# Minibinder design against 6-carboxy-5,6,7,8-tetrahydropterin synthase

The target was 6-carboxy-5,6,7,8-tetrahydropterin synthase from Spirochaetota.

Target sequence: MHSLMVKKDFIASHYLIGGDWGNESRPHAHRYVLELVLGGRTLNRHNYLVDIVEVEEVLTSLALRFKDKLLNELPEFEGQNPSIELFSRILCSAISERIAEVRISSLSVTLWENDSAWARYDISRE

Starting binder sequence: GVMEEVIKVIKEMFSDFIVEVKQEKKYAFIYIRKEDSEDFIYIFLAKNGDELPYQPFHNKKPPVYLDNVEDFFKTLKKYKKKLEQ

The two are predicted to dock like this:
């Protein structure tokens, strides 16, 4: 099994709803670090799993979508708390839709909201 | 309003820094950095007319949650010193 990791960071803001969250109920910023791991069983004739430039372009596009936004106002999060559990799933799903390389049999997104806390979502393509 | 007054004070405090302000209808964000440095301060301001900035952010420190303008500017002064290093 071959693995490739690419990461991207961006700053976005959110607040929590539906409870007494104290300071988390006020808009606040996080520096999110997105770590994408792509897995596959074989390499192409040039010994690549995937075109890393294409992967970096997908991550850049997603970072631009979410950077400098109040996440709660984005349709991906409408009516929901923008937790890193939900955000990692949204990111992993969007990446999976954009990376068509058939050699990729698994995707894993780890999303950090600070230096100590992360959430992870995995997709298997079989 | 209060948001514009806070932005003005921040620009004065960081007059020898690169200060980028992007103002939207409901909020503003501010990036503060020195030329040729990867370190920065990020500030998110929500528009409400009577509330203070929720947190200043330094890219190498954990987030803080502040309740008043005095503590906000004290924290910014501390972060300013960090950028000057």
């Amino acid at each position: 099994m071959h693995s490739l990791m690419v990461k991207k960071d961006f700053i976005a803001s959110h607040y929590l709803i539906g409870g007494d969250w104290g300071n988390e109920s006020r808009p606040h910023a996080h520096r999110y670090v997105l770590e994408l791991v792509l897995g596959g069983r074989t390499l192409n004739r040039h010994n690549y799993l995937v075109d890393i430039v294409e992967v970096e372009e997908v991550l850049t596009s997603l970072a631009l979508r979410f950077k400098d936004k109040l996440l709660n106002e984005l349709p991906e999060f409408e009516g929901q708390n923008p937790s890193i559990e939900l955000f990692s799933r949204i990111l992993c799903s969007a990446i999976s839709e954009r990376i068509a390389e058939v050699r990729i049999s698994s995707l894993s997104v780890t999303l950090w909201e600070n230096d100590s806390a992360w959430a992870r979502y995995d997709i298997s393509r079989e | 309003g209060v948001m514009e007054e806070v932005i003005k004070v921040i620009k004065e405090m960081f007059s020898d820094f690169i200060v980028e302000v992007k103002q939207e209808k409901k909020y503003a964000f501010i990036y503060i950095r020195k030329e040729d440095s990867e370190d920065f301060i990020y500030i998110f301001l929500a528009k409400n007319g009577d509330e203070l900035p929720y947190q200043p952010f330094h890219n190498k420190k954990p987030p803080v949650y502040l309740d008043n303008v005095e503590d906000f500017f004290k924290t910014l002064k501390k972060y300013k010193k960090k950028l000057e290093q």

All structures and binding outcomes here were computed, and none was measured in an experiment.

## Trial 1: Positions 44 and 65

With phenylalanine 44 to tyrosine and tyrosine 65 to serine, the binder was predicted to bind less avidly than the starting design, which remained the reference (the best design so far). Phe44, in the binder's third strand, had rested against target Ser13 and Pro27, while loop residue Tyr65 had contacted target Asn23 and His28 and hydrogen-bonded to Glu24. The variant could not be placed reliably, and either the added hydroxyl or the lost ring may have been responsible.

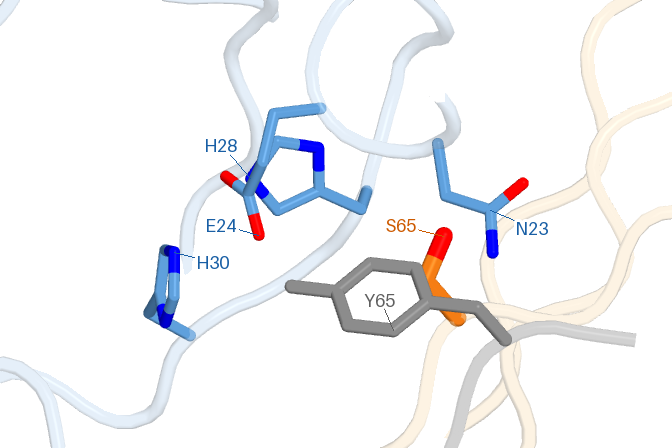
Tyrosine 65 to serine near target Asn23, Glu24, His28 and His30, with the old side chain gray, the new one orange and target residues blue. Only one of the repeated predictions is pictured each time, with dashes for its possible hydrogen bonds; only those that persist from model to model count as bonds in the text.

## Trial 2: Positions 42 and 54

With tyrosine 42 to arginine and tyrosine 54 to leucine in place, the binder underperformed the reference in the prediction. Binder Tyr42, in the third strand, had lain against target Ile11 and Ala29, whereas Tyr54 only grazed target Arg26. No dependable binding mode emerged. A charged side chain plausibly suited that nonpolar patch poorly, though its effect was not isolated.

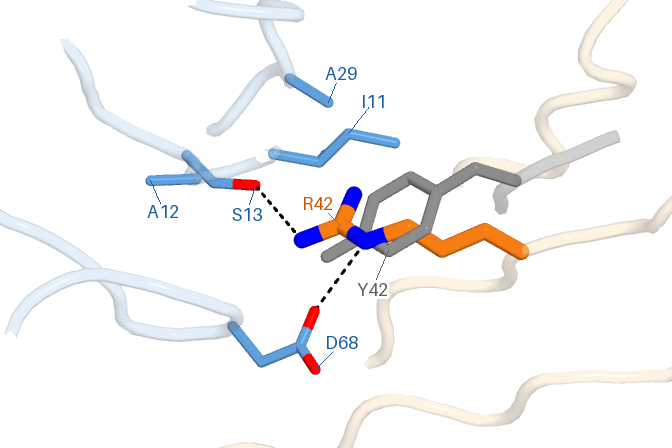
Tyrosine 42 to arginine near target Ile11, Ala12, Ser13, Ala29 and Asp68.

## Trial 3: Position 53

According to the structural model, proline 53 to glutamate increased binding, and the replacement was carried forward. The proline, in the binder's fourth strand, had made no lasting contact. Glutamate lay against target Arg26 and formed a salt bridge with it, a likely source of the gain.

The binder also shifted. Its Lys22 and Tyr27 gained hydrogen bonds to the target's Asp68 backbone and Glu73 respectively, while its Lys26 let go of Glu73 and its Tyr31 left Asp68.

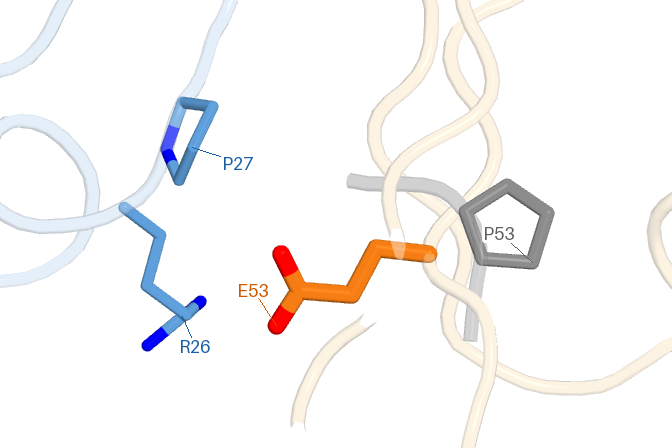
Proline 53 to glutamate near target Arg26 and Pro27.

## Trial 4: Positions 22 and 42

After lysine 22 to glutamate and tyrosine 42 to asparagine, predicted binding was far worse than that of the reference. Binder Lys22, in the first strand, had bonded to the backbone of target Asp68, close to Lys69. Binder Tyr42 had covered target Ile11 and hydrogen-bonded to Asp68. The model found no convincing arrangement for the variant. Glutamate may have been repelled by Asp68, and asparagine was probably too short to stand in for tyrosine.

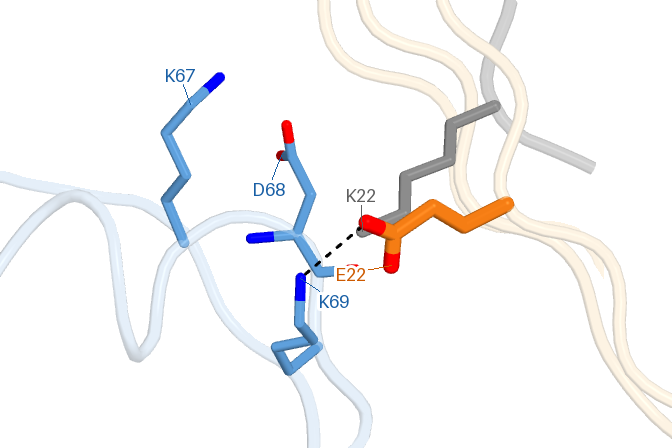
Lysine 22 to glutamate near target Lys67, Asp68 and Lys69.

## Trial 5: Positions 39 and 40

Aspartate 39 to asparagine and phenylalanine 40 to tyrosine yielded a tighter predicted binder, which became the reference. Binder loop position 39 had no persistent contact before or after, and the ring at 40 went from brushing target Ile11 to brushing Arg31. Binder Gln55 gained packing against target Ala29, while binder Tyr27 lost its packing against target Glu73. These small changes did not clearly explain the gain.

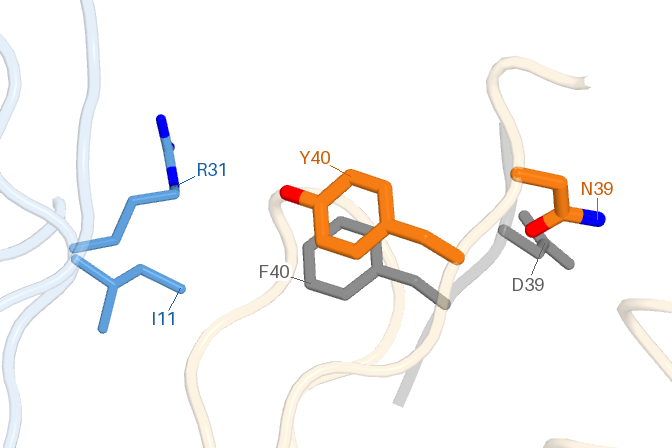
Phenylalanine 40 to tyrosine and aspartate 39 to asparagine, with target Ile11 and Arg31.

## Trial 6: Positions 53 and 55

In the variant with glutamate 53 to tryptophan and glutamine 55 to histidine, modelled recognition of the target was far poorer than in the reference. Tryptophan lay against target Arg26 and Pro27 but could not keep the salt bridge. Binder Gln55, also in the fourth strand, had touched target His28 and Ala29 and bonded to the Ala29 backbone. Histidine left Ala29 and bonded to the Pro27 backbone instead. The extra aromatic surface apparently did not compensate for the original polar pairings.

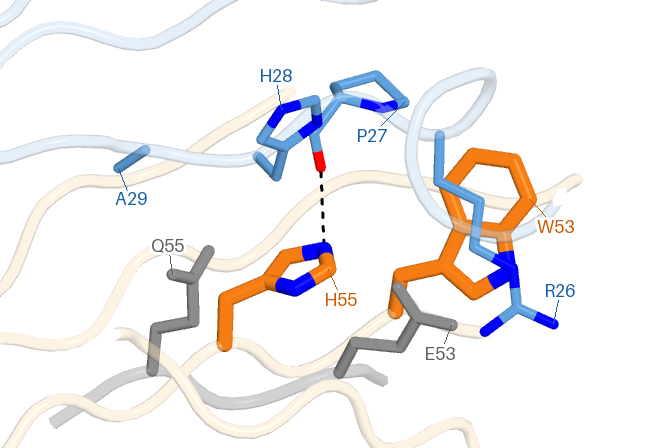
Glutamine 55 to histidine and glutamate 53 to tryptophan near target Arg26, Pro27, His28 and Ala29.

## Trial 7: Positions 34 and 62

With lysine 34 to glutamine and proline 62 to glutamate, the binder was expected to bind more avidly, and both replacements were kept. Binder loop position 34 made no stable contact in either form. In another binder loop, Pro62 had only skimmed target Asp115, whereas glutamate settled against Asn114 and Asp115 and bonded to the Asp115 backbone. This may have outweighed both the neighboring negative charges and the loss of a salt bridge between binder Lys60 and target Asp9.

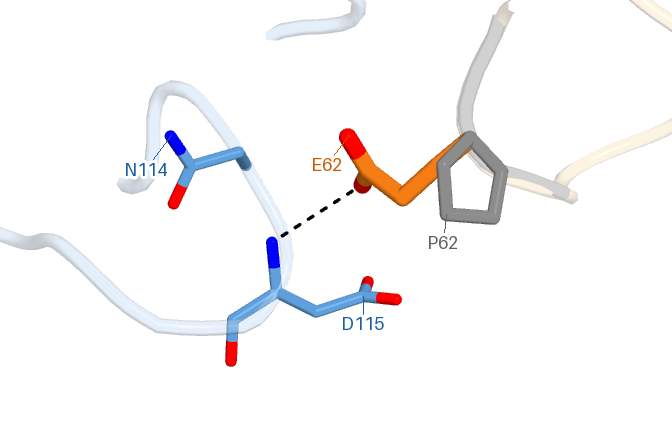
Proline 62 to glutamate near target Asn114 and Asp115.

## Trial 8: Positions 55 and 62

With glutamine 55 to histidine and glutamate 62 to aspartate in place, the binder fell short of the reference in the prediction. Both new side chains kept their hydrogen bonds to the target backbone, but His55 no longer packed against target Ala29, nor the shorter Asp62 against target Asp115. The poorer fit seemed to matter more than contacts gained by binder Tyr42, Phe57 and Tyr65.

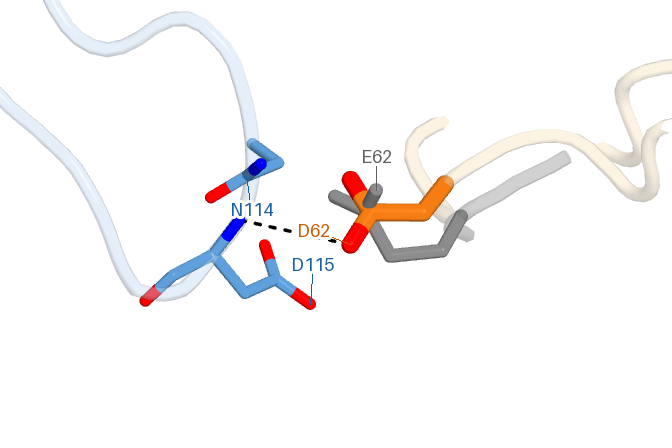
Glutamate 62 to aspartate near target Asn114 and Asp115.

## Trial 9: Positions 44 and 57

According to the model, phenylalanine 44 to leucine and phenylalanine 57 to tyrosine sharply decreased binding. Binder Phe44 had spanned target Ser13, Pro27, His28 and Ala29, but leucine reached only Pro27 and His28. Binder Phe57, in the fourth strand, had covered target Ile11, Ala29 and His30. Tyrosine held only Ala29 and bonded to its backbone, while binder Gln55 moved from that backbone to that of Pro27. Reduced nonpolar packing and the displaced glutamine were plausible causes.

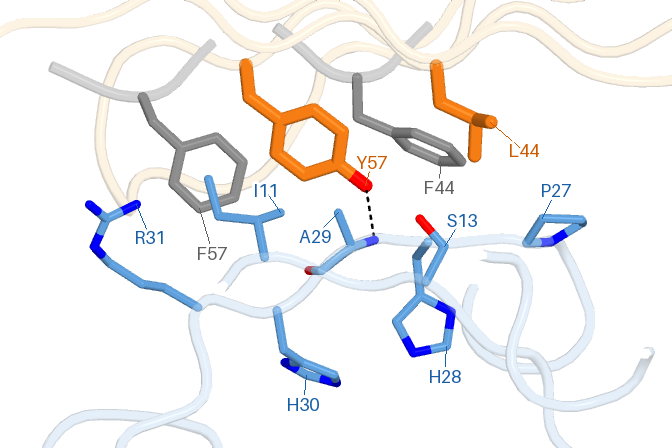
Phenylalanine 44 to leucine and phenylalanine 57 to tyrosine near target Ile11, Ser13 and Pro27 through Arg31.

## Trial 10: Position 60

After lysine 60 to arginine, computed binding was worse than that of the reference. Binder Lys60, in a loop, had lain against target Arg31 despite their like charges and bonded to it through the backbone. Arginine kept these contacts and added a salt bridge to target Asp9, while binder Gln55 lost touch with target His28. The contacts offered no clear reason for the decline.

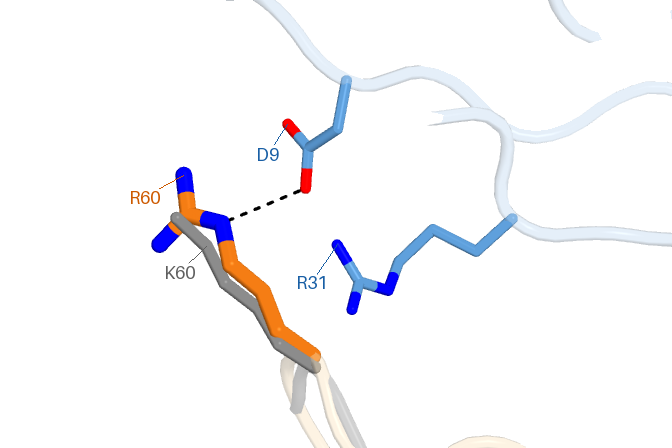
Lysine 60 to arginine near target Asp9 and Arg31.

## Trial 11: Positions 22 and 48

Lysine 22 to valine and asparagine 48 to isoleucine gave a tighter binder in the model, and both were carried forward. Valine traded the hydrogen bond to target Asp68 for packing against it and removed a positive charge beside target Lys69. In the binder's third strand, isoleucine rested on target Arg26, which asparagine had hardly reached. Binder Phe29 and Tyr42 also gained packing against target Ile11 and Asp68 respectively. Closer fit and less repulsion could each have helped.

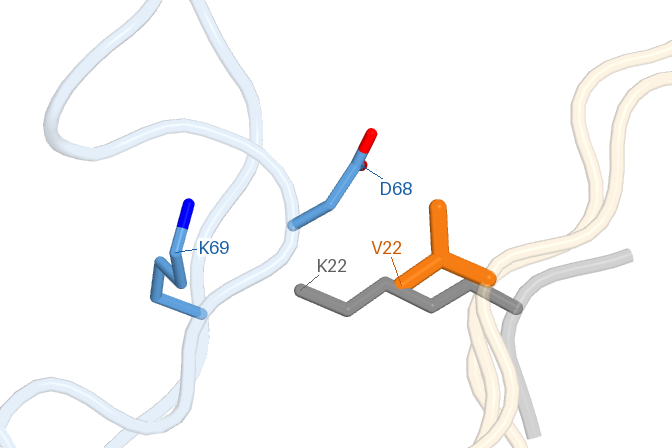
Lysine 22 to valine near target Asp68 and Lys69.

## Trial 12: Positions 60 and 62

In the variant with lysine 60 to tyrosine and glutamate 62 to asparagine, predicted recognition was much poorer than in the reference. Tyrosine still lay against target Arg31, but the backbone hydrogen bond disappeared. Asparagine scarcely reached target Asn114 and Asp115 and made no bond to them. Like-charge pairings were removed at both positions, yet this apparently counted for less than the loosened hold of the binder's loop.

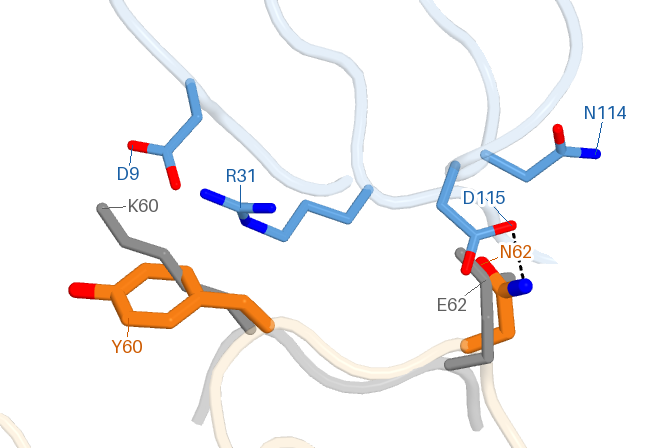
Lysine 60 to tyrosine and glutamate 62 to asparagine near target Asp9, Arg31, Asn114 and Asp115.

## Trial 13: Positions 29 and 44

With phenylalanine 29 to tryptophan and phenylalanine 44 to leucine, the binder was expected to bind far less avidly than the reference. Phe29, in the binder's second strand, had fitted among target Ile11, Ala12, Ser13, Asp68 and Lys69, with binder Phe44 also touching Ser13. The variant had no trustworthy placement. Tryptophan may have crowded its site, or leucine may have left too much of the neighboring surface uncovered.

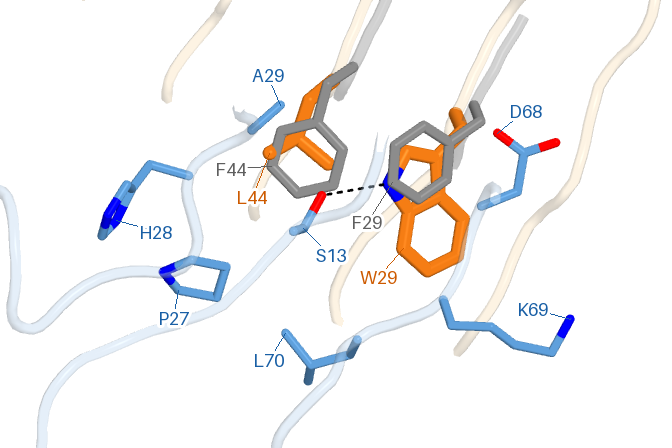
Phenylalanine 29 to tryptophan and phenylalanine 44 to leucine near target Ser13, Pro27 through Ala29 and Asp68 through Leu70.

## Trial 14: Position 46

With alanine 46 to leucine in place, the binder fell far behind the reference in the prediction. In the binder's third strand, alanine had only grazed target Pro27, and leucine packed against it. However, binder Tyr42, Gln55 and Phe57 lost packing against target Asp68, Ala29 and Ile11 respectively. The larger side chain probably pushed the binder's sheet out of its close fit.

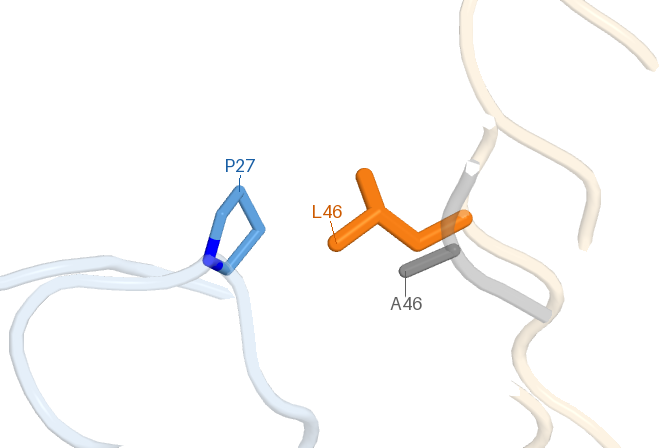
Alanine 46 to leucine near target Pro27.

## Trial 15: Position 62

According to the model, glutamate 62 to glutamine decreased binding relative to the reference. Glutamine still touched target Asn114 but lost both the packing and the backbone hydrogen bond at Asp115. A new bond from binder Tyr40 to target Arg31 did not make up the difference. Since the side chains are similar in length, the carboxylate itself seemed useful, perhaps as a stronger hydrogen-bond acceptor.

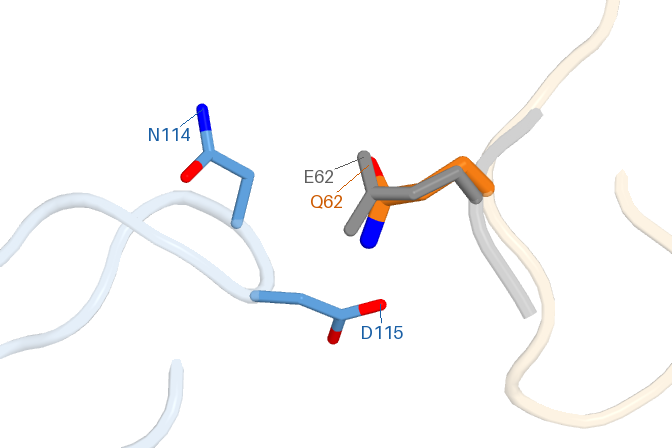
Glutamate 62 to glutamine near target Asn114 and Asp115.

## Trial 16: Position 57

After phenylalanine 57 to lysine, predicted binding was far worse than that of the reference. The ring had covered target Ile11, Ala29 and His30, and without it the binder could not be positioned with any certainty. A flexible, positively charged chain was probably a poor match for this largely nonpolar patch beside target Arg31.

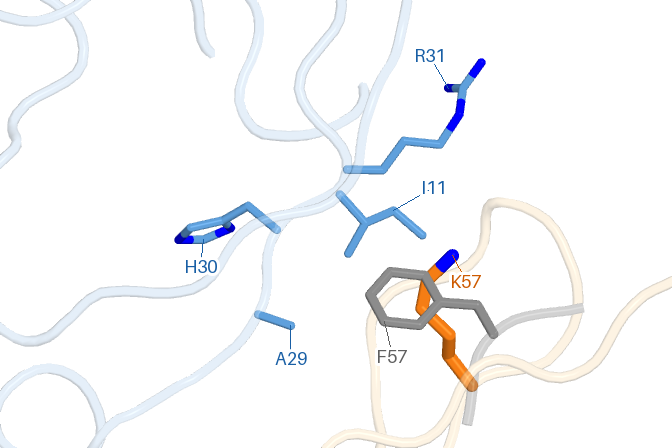
Phenylalanine 57 to lysine near target Ile11, Ala29, His30 and Arg31.

## Trial 17: Position 26

Lysine 26 to phenylalanine yielded a tighter predicted binder, which became the reference. This binder loop position had lost its salt bridge to target Glu73 in trial 3, and neither lysine nor phenylalanine now touched the target consistently. The contacts therefore did not account for the improvement.

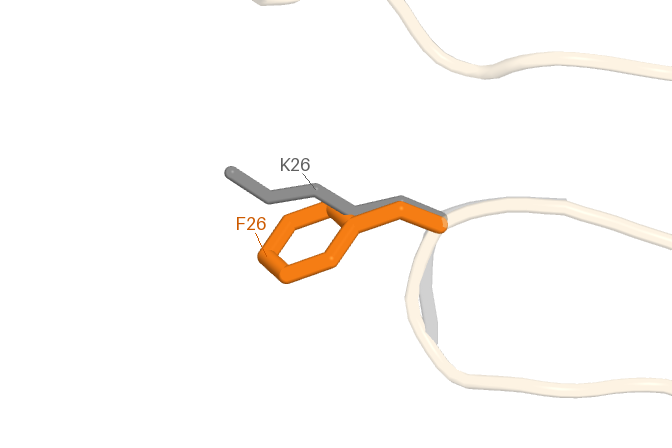
Lysine 26 to phenylalanine, with no target residue close enough to be drawn.

## Trial 18: Positions 44 and 57

In the variant with phenylalanine 44 to isoleucine and phenylalanine 57 to leucine, modelled recognition was far poorer than in the reference. Together, the binder's rings had covered target Ile11, Ser13 and Pro27 through His30. No credible complex emerged with the smaller side chains, suggesting that hydrophobicity alone was not enough and that at least one position needed the breadth of a ring.

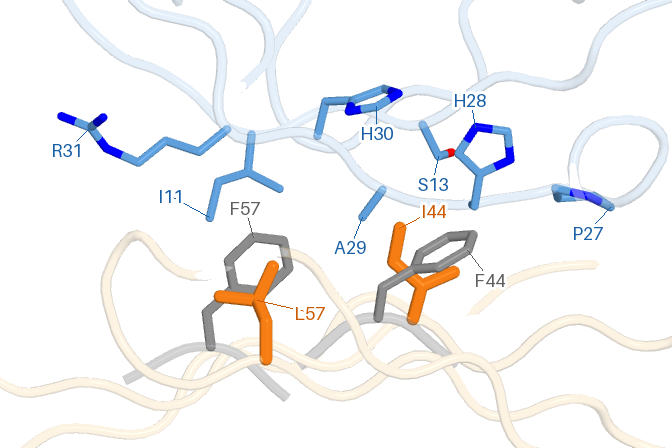
Phenylalanine 44 to isoleucine and phenylalanine 57 to leucine near target Ile11, Ser13 and Pro27 through Arg31.

## The best design and what the predictions favored

The best design came from trial 17 and was predicted, with a confidently modelled interface, to bind far better than the starting binder. It carried the new residues Val22, Phe26, Gln34, Asn39, Tyr40, Ile48, Glu53 and Glu62.

Final binder sequence: GVMEEVIKVIKEMFSDFIVEVVQEKFYAFIYIRQEDSENYIYIFLAKIGDELEYQPFHNKKEPVYLDNVEDFFKTLKKYKKKLEQ

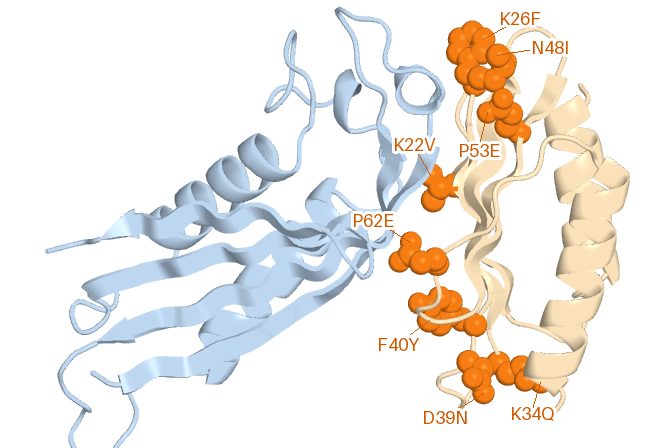
The final complex, with the target pale blue, the binder pale orange and side chains that differ from the start as orange spheres.

The predictions favored an aromatic center, with binder Phe29, Tyr42, Phe44 and Phe57 covering target Ile11 through Ser13, Pro27 through His30 and Asp68. Every variant that altered these rings fared worse, although only Phe57 was replaced alone.

Around that center, the favored binder paired Glu53 with target Arg26, Gln55 with the Ala29 backbone, Tyr27 with Glu73 and Glu62 with the Asp115 backbone. Nonpolar Val22 and Ile48, introduced together, rested on target Asp68 and Arg26, and binder Lys60 lay along target Arg31.

The predictions argued against charged or smaller side chains in the aromatic center, bulk at binder position 46, arginine at 60, and shorter or neutral substitutes for Glu62. An added salt bridge or a relieved like-charge pairing was no guarantee of better predicted binding, and preserving the close fit of the binder's sheet appeared to matter more.